A binder at this site on the DinB-like domain-containing protein from Bacillales has to cover a largely polar surface, where acids, amides and histidines are interspersed with only a few nonpolar side chains. Any polar group it buries gives up water and needs a partner in return. Every structure here is computed, and every outcome is a prediction rather than a measured affinity.

Target sequence: MENAAERLKHLLHAVPEQFGRMSEAEVSERPMPDKWSPKEALGHLCDSAVNNLPRFIKIQYEKQPYVLVPYDQDQWVALQDYQNTPAEEILNLWSGLNNWILKAIEKIPAEKLSFPCVTVHQETKSLQWLIDDYVEHMEYHLNRQILKNNV

Starting minibinder: RPITPEQLARIEAYRDANPDSPNAYQLDQLIDAAAELRALGLPQPDVDALRELFSPEVRRRLGLV

Folding the sequences together gives this model.
């Protein structure tokens, strides 16, 4: 079965291999002025990790339902300045954050996966949904904006 | 303040015209949430909460000023 943890584990192996073969020039190229370069998109995945790890932890112990706090992804990427950061540094950050997230989600007791959260669109969803969404969002960006081959 | 049908239609049109934008994933989630909330008879997503997800430029393009 390809649960979120197994999918993330696969990505932790595949992404460094594929992204690491891309040149700095390749990963720095914005396809259009208003679109992210591969480095900026990978940096956005680091921002996603930083914003979601607290959610995965806090849902388990805070008053239910846990209300997700939104963040402005465009402002985060701009202020982090991933475009002017060496690609290897962004990859190392992404790998470290997601190895940590993998460990965190693997420790969640099965009975807590049904715990409710209120999404930024005011829907009630489960912790299981949030974890699945985290990985699906990552795969979306990896396949569309970052890597040359689908993961 | 729930988004209006006109605002939702503008969001859908923008998403269709911009399939690989940085915001496409969020816009798909918004469109899906609006449909699910409607099916449940619940209020549509709130305009003020949505403004916190998008930069000023994107908000302008979506009609979420």
């Amino acid at each position: 079965m390809e649960n979120a943890a197994e999918r993330l584990k696969h990505l932790l192996h595949a992404v460094p291999e594929q992204f690491g073969r891309m040149s700095e020039a390749e990963v720095s190229e914005r396809p259009m002025p208003d679109k992210w370069s591969p480095k900026e998109a990978l940096g956005h995945l680091c921002d996603s990790a930083v914003n979601n790890l607290p959610r995965f932890i806090k849902i388990q112990y805070e008053k239910q339902p846990y209300v997700l706090v939104p963040y402005d992804q465009d402002q985060w990427v701009a202020l982090q300045d991933y475009q002017n950061t060496p690609a290897e540094e962004i990859l190392n950050l992404w790998s470290g954050l997601n190895n940590w997230i993998l460990k965190a989600i693997e420790k969640i007791p099965a009975e807590k996966l049904s715990f409710p959260c209120v999404t930024v669109h005011q829907e009630t969803k489960s912790l299981q949904w949030l974890i699945d969404d985290y990985v699906e969002h990552m795969e979306y960006h990896l396949n569309r904006q970052i890597l040359k081959n689908n993961v | 303040r729930p988004i209006t049908p006109e605002q939702l239609a503008r969001i859908e049109a923008y998403r269709d015209a911009n399939p690989d934008s940085p915001n496409a994933y969020q816009l798909d989630q918004l469109i899906d949430a609006a449909a699910e909330l409607r099916a449940l008879g619940l209020p549509q997503p709130d305009v003020d909460a949505l403004r916190e997800l998008f930069s000023p430029e994107v908000r302008r393009r979506l009609g979420l000023v």

The binder has 65 residues, so higher numbers always belong to the target; lower-numbered target residues are marked as such. Binder helix 2 runs from the target helix bearing D133 and Y140 to the stretch from H121 to K125, while helix 3 lies over P70 and V120. The starting sequence is the first working design.

The first design is E52Q/L53Q, in helix 3, where E52 rests on P70 and L53 on P70 and V120. It is predicted to bind more strongly than the start and becomes the working design. Both glutamines keep those contacts, and Q53 adds a hydrogen bond to the V120 backbone. That bond may help, as may removing a negative charge near D72, but the two cannot be separated.

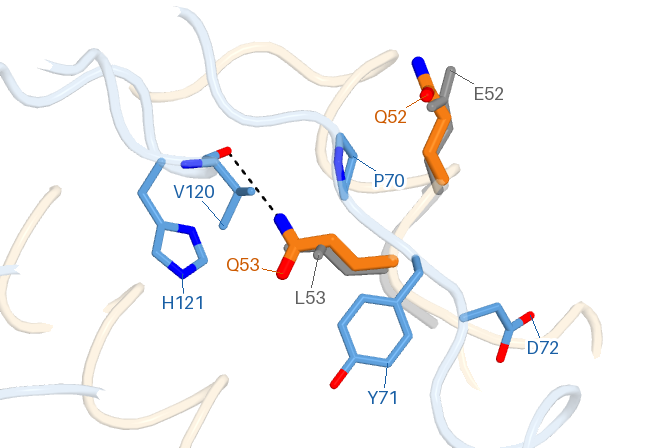
E52Q/L53Q beside target P70, D72 and V120, with old side chains gray, new ones orange and target residues blue. Only one of the repeated predictions is pictured each time, with dashes for its possible hydrogen bonds; the discussion ignores those that don't recur across predictions.

S21G/Q53F changes a loop serine that grazes target K35 and Q145, along with the glutamine bonded to V120. Its predicted affinity trails the working design's by a wide margin. G21 makes a backbone hydrogen bond to Q145, but F53 keeps only P70, and N23 loses its bond to D74. The ring may fit poorly, or glycine may loosen the loop.

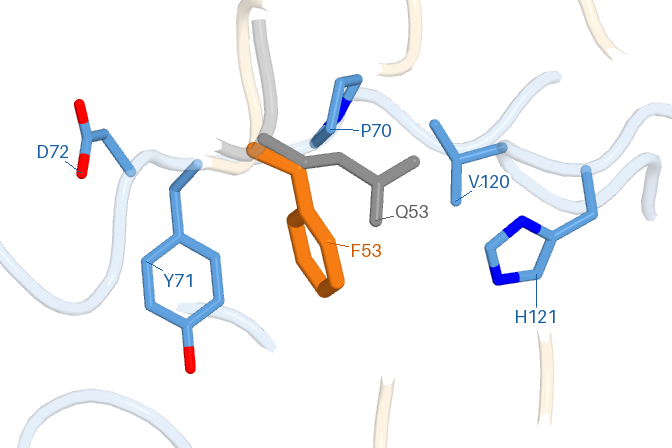
Q53F near target P70, V120 and H121.

In Y25T/A49Y, the outgoing helix 2 tyrosine hydrogen-bonds to D133 and lies against E136, H137 and Y140; A49 only brushes P70, V120 and Q122. The mutant should bind far less avidly, and no reliable pose emerges. Threonine probably cannot span the tyrosine's site, though added bulk at 49 could also interfere.

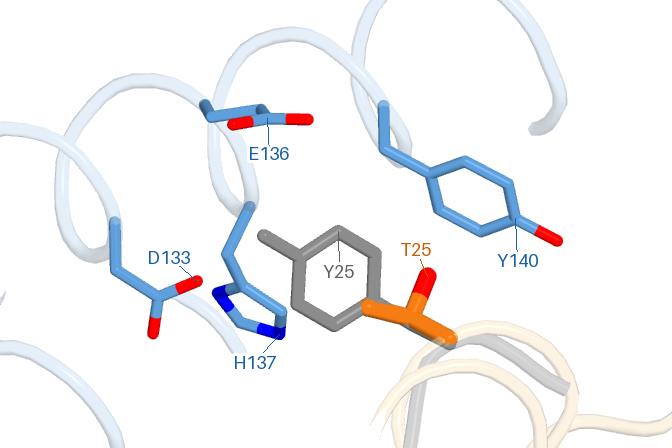
Y25T, overlaid on the earlier design's pose, with target D133, E136, H137 and Y140.

Q26S/Q53S shortens two glutamines, one lightly contacting Q73 and H121, the other lying on P70 and V120. Its computed affinity comes out far behind, without a trustworthy placement on the target. Lost reach at either position is a plausible cause.

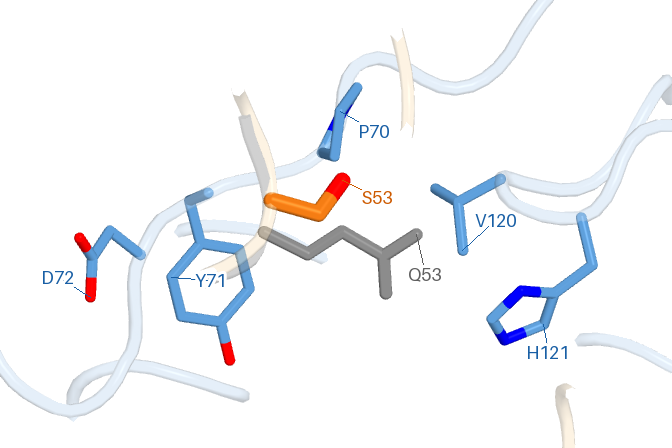
Q53S, overlaid on the earlier design's pose, with target P70 and V120.

E36R/A49P replaces a helix 2 glutamate that pairs with K125 but sits close to the like-charged E123, plus the lightly engaged A49. Predicted affinity is higher, and this becomes the working design. R36 forms a salt bridge with E123, at the price of lying near K125. P49 and L50 settle onto V120, while Q53 leaves P70 and A33 leaves E123. The new charge pairing, the nonpolar cover on V120, or both could account for the gain.

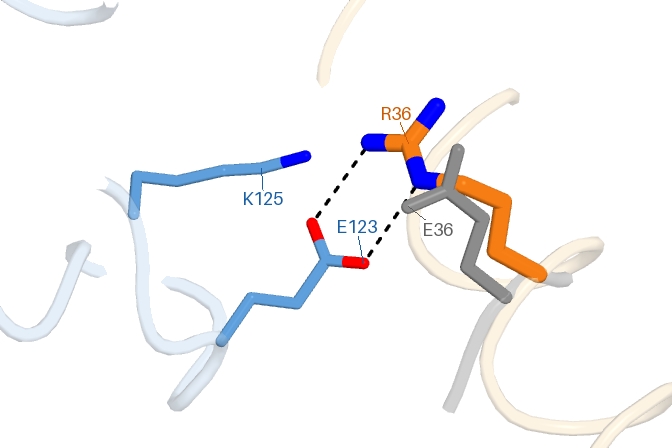
E36R with target E123 and K125.

Q53M exchanges the glutamine, now resting on V120, for a nonpolar side chain of similar length. The variant is predicted to bind less strongly. M53 reaches P70, V120 and H121, but L50 comes off V120. Wider contact is evidently not enough; the amide may better suit a spot beside exposed target backbone.

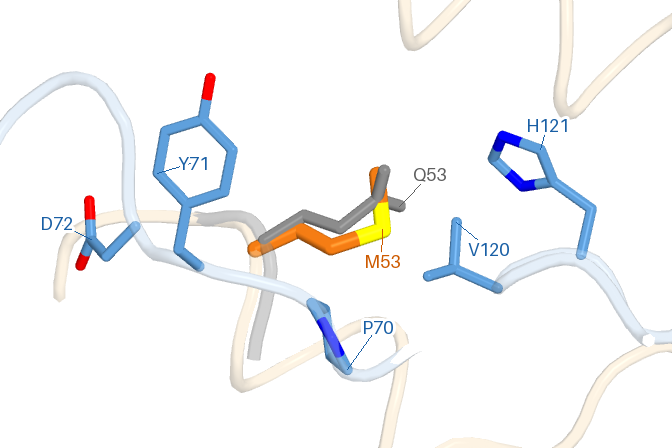
Q53M with target P70, V120 and H121.

R36K/F54R alters the arginine paired with E123 and a loop phenylalanine that skims D72. Its expected affinity falls far short of the working design's, and the complex cannot be modelled with confidence. Lysine retains the charge but may pair less well, or F54 may be needed for the binder's own fold.

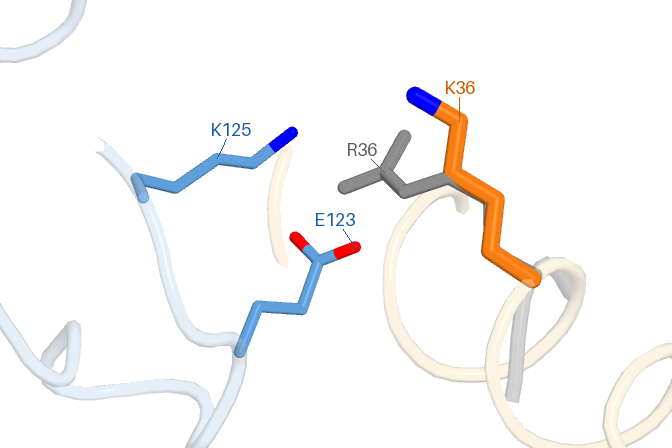
R36K with target E123 and K125.

Y25N changes only the tyrosine that bonds to D133 and covers E136, H137 and Y140. The mutant should bind far less avidly, and again no dependable pose is found. This isolates position 25: a short amide apparently cannot replace a ring that provides both a broad surface and a distant hydroxyl.

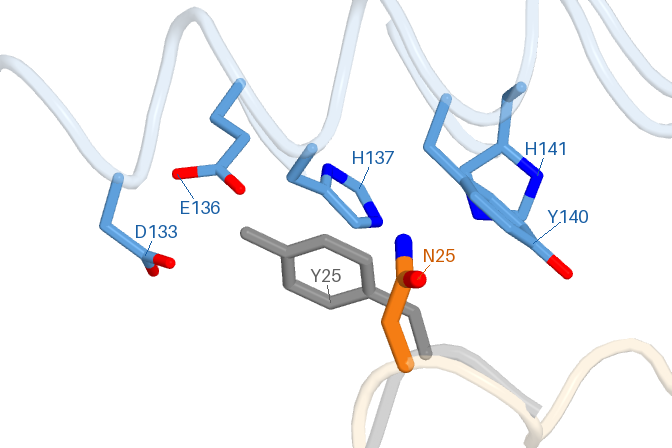
Y25N, overlaid on the earlier design's pose, with target D133, H137 and Y140.

N23S/F54V removes the helix 2 asparagine hydrogen-bonded to D74 and the phenylalanine near D72. Against the working design, its predicted affinity comes out far behind. S23 merely grazes Q73, V54 makes little contact, and both L50 and Q53 leave V120. Losing the D74 bond is a likely contributor, though valine may share the blame.

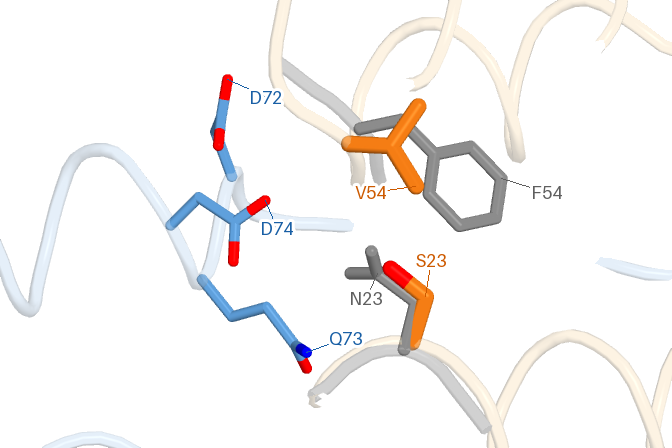
N23S/F54V with target D72, Q73 and D74.

F54Y adds a hydroxyl to that same ring at the edge of D72. Predicted affinity is similar, so the working design stays. Y54 is just as loosely engaged, suggesting that the hydroxyl finds no useful partner.

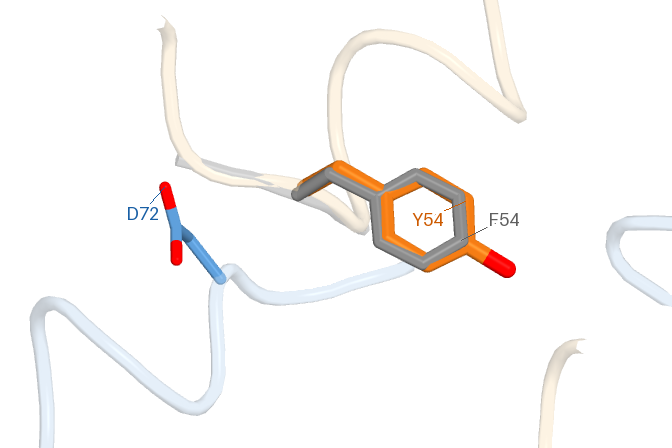
F54Y beside target D72.

L37K replaces a helix 2 leucine lying against E123. The variant is predicted to bind more strongly and is carried forward as the working design. K37 hydrogen-bonds to the backbone of H121 and Q122, and D20 gains a backbone bond to Q145. Lysine's reach and ammonium group probably suit exposed carbonyls beside an acid better than leucine does.

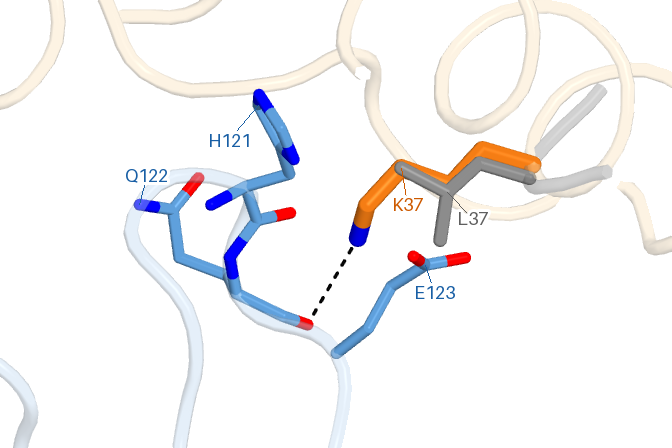
L37K with target H121, Q122 and E123.

N23D/Q52E turns two amides into acids: N23 bonds to D74, and Q52 lies on P70. The modelled affinity trails badly, with no convincing pose. Aspartate would face D74 with a like charge and no side-chain donor, while E52 restores an acid near D72; either could hurt.

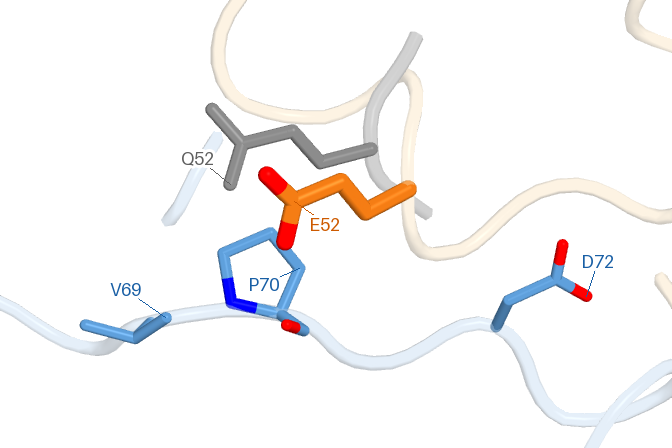
Q52E, overlaid on the earlier design's pose, with target V69, P70 and D72.

Y25W/L30Y enlarges the tyrosine bonded to D133 and the helix 2 leucine resting on H121. The mutant should bind far less avidly. W25 still covers E136, H137 and Y140 but loses the D133 bond; Y30 stays on H121, while K37 loses its bond there. New backbone bonds to D72 and Q73 suggest a shifted pose that does not make up for these losses.

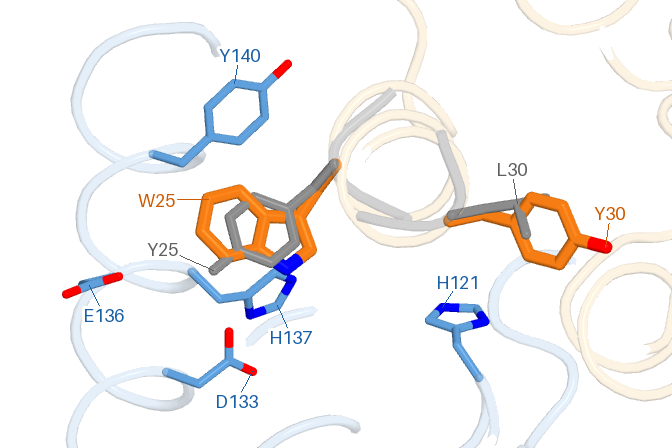
Y25W/L30Y with target H121, D133, H137 and Y140.

L40R changes a helix 2 residue with no persistent target contact. Its computed affinity comes out about even, and the mutation is not kept. Arginine makes no lasting contact either, so the added charge seems too remote to matter.

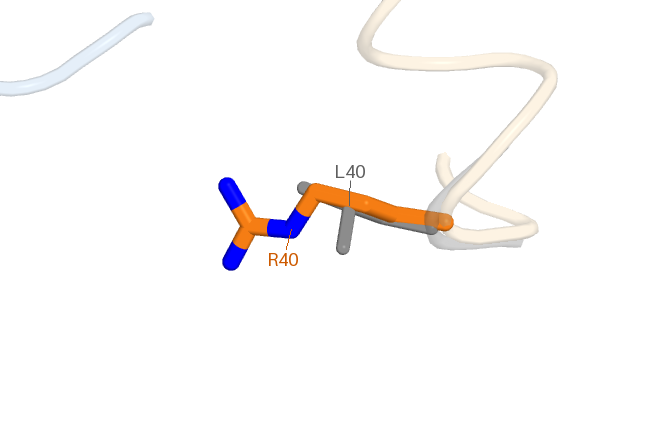
L40R, with no target residue close enough to be drawn.

A33V/R36Q changes the helix 2 alanine against H121 and the arginine paired with E123. Predicted affinity is lower. V33 touches both H121 and E123, but Q36 scarcely meets E123, and K37 loses its bond to Q122. The missing salt bridge or crowding by valine could explain this.

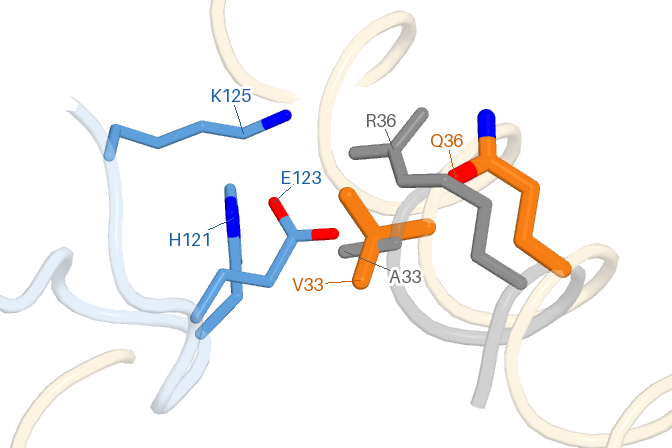
A33V/R36Q with target H121, E123 and K125.

A33M/Q53M puts methionine in place of the alanine on H121 and the glutamine, currently on P70. The variant is predicted to bind much less strongly. M33 adds contact with E123 and M53 with V120, yet the N23–D74 and Q26–Q73 hydrogen bonds disappear. Q53M was already unfavorable alone, and bulk at 33 may displace the helix further.

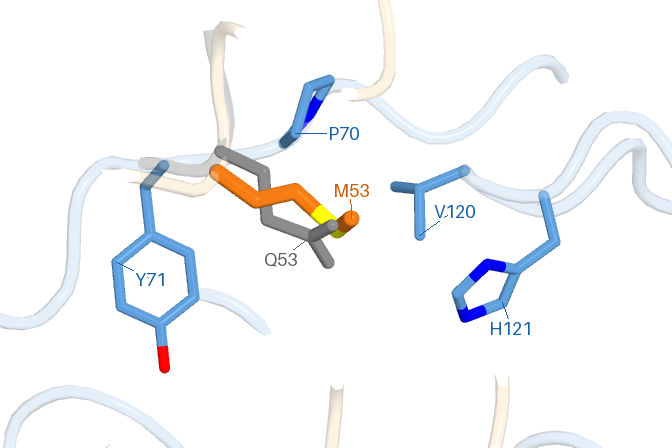
Q53M with target P70, Y71, V120 and H121.

D20L/A33L alters a loop aspartate, whose backbone bonds to Q145, and the same alanine on H121. Its expected affinity trails by a large margin. L20 keeps that bond and meets target K35, and L33 reaches E123, but K37 loses its hold on the H121 and Q122 backbone. Crowding at 33 is again plausible, as is losing an acid near K35 and R144 of the target.

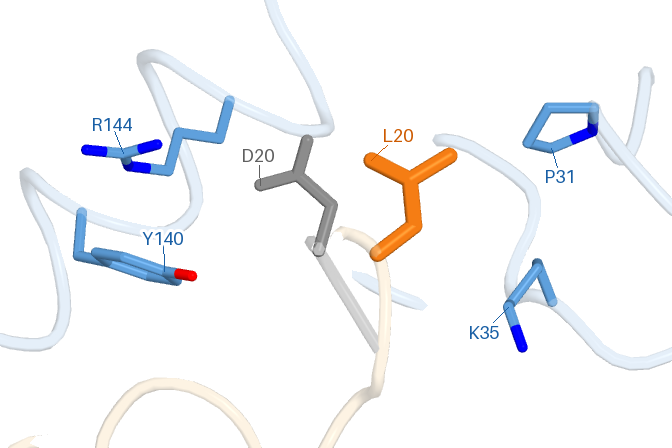
D20L with target P31, K35, Y140 and R144.

L30E places an acid where leucine rests on H121. The mutant should bind far less avidly. E30 keeps the contact and even hydrogen-bonds to H121, but the N23–D74 and K37–H121 bonds are lost. Partly burying a carboxylate probably costs more than its new bond returns.

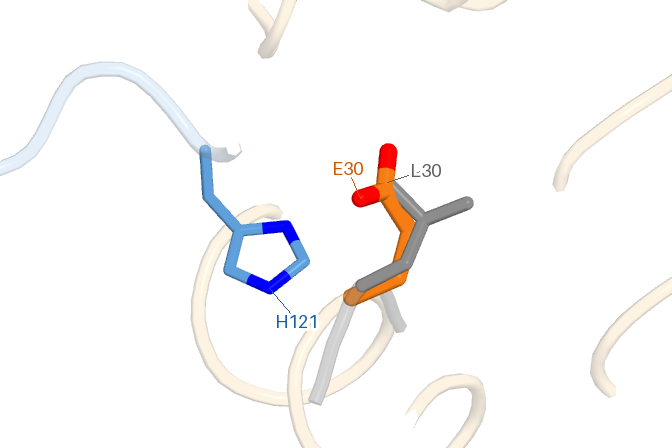
L30E beside target H121.

The best design overall is therefore E36R/L37K/A49P/E52Q/L53Q, predicted to bind far more strongly than the start, with a confidently modelled interface.

Final sequence: RPITPEQLARIEAYRDANPDSPNAYQLDQLIDAAARKRALGLPQPDVDPLRQQFSPEVRRRLGLV

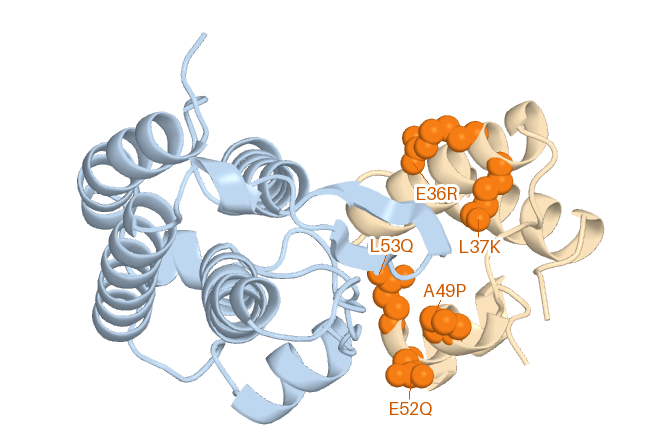
The final complex, with the target pale blue, the binder pale orange and side chains that differ from the start as orange spheres.

The predictions favor a binder anchored by helix 2. Single mutations support tyrosine at 25, bonding to D133 and covering E136, H137 and Y140; leucine at 30 against H121; and lysine at 37, donating to the H121–Q122 backbone. Paired mutations point less firmly to asparagine at 23 for D74, a small residue at 33 and arginine at 36 for E123. Q26 and Q29 add hydrogen bonds to Q73 and D133.

In helix 3, the models favor proline at 49 over V120 and glutamines at 52 and 53 against P70, although only position 53 is tested alone. Position 40 accepts arginine and position 54 tyrosine, without predicted gain. The changes to avoid are shortening Y25, introducing acids at 30 and probably 23, and adding bulk at 33 or nonpolar side chains at 53, where extra contact often comes with the loss of hydrogen bonds elsewhere.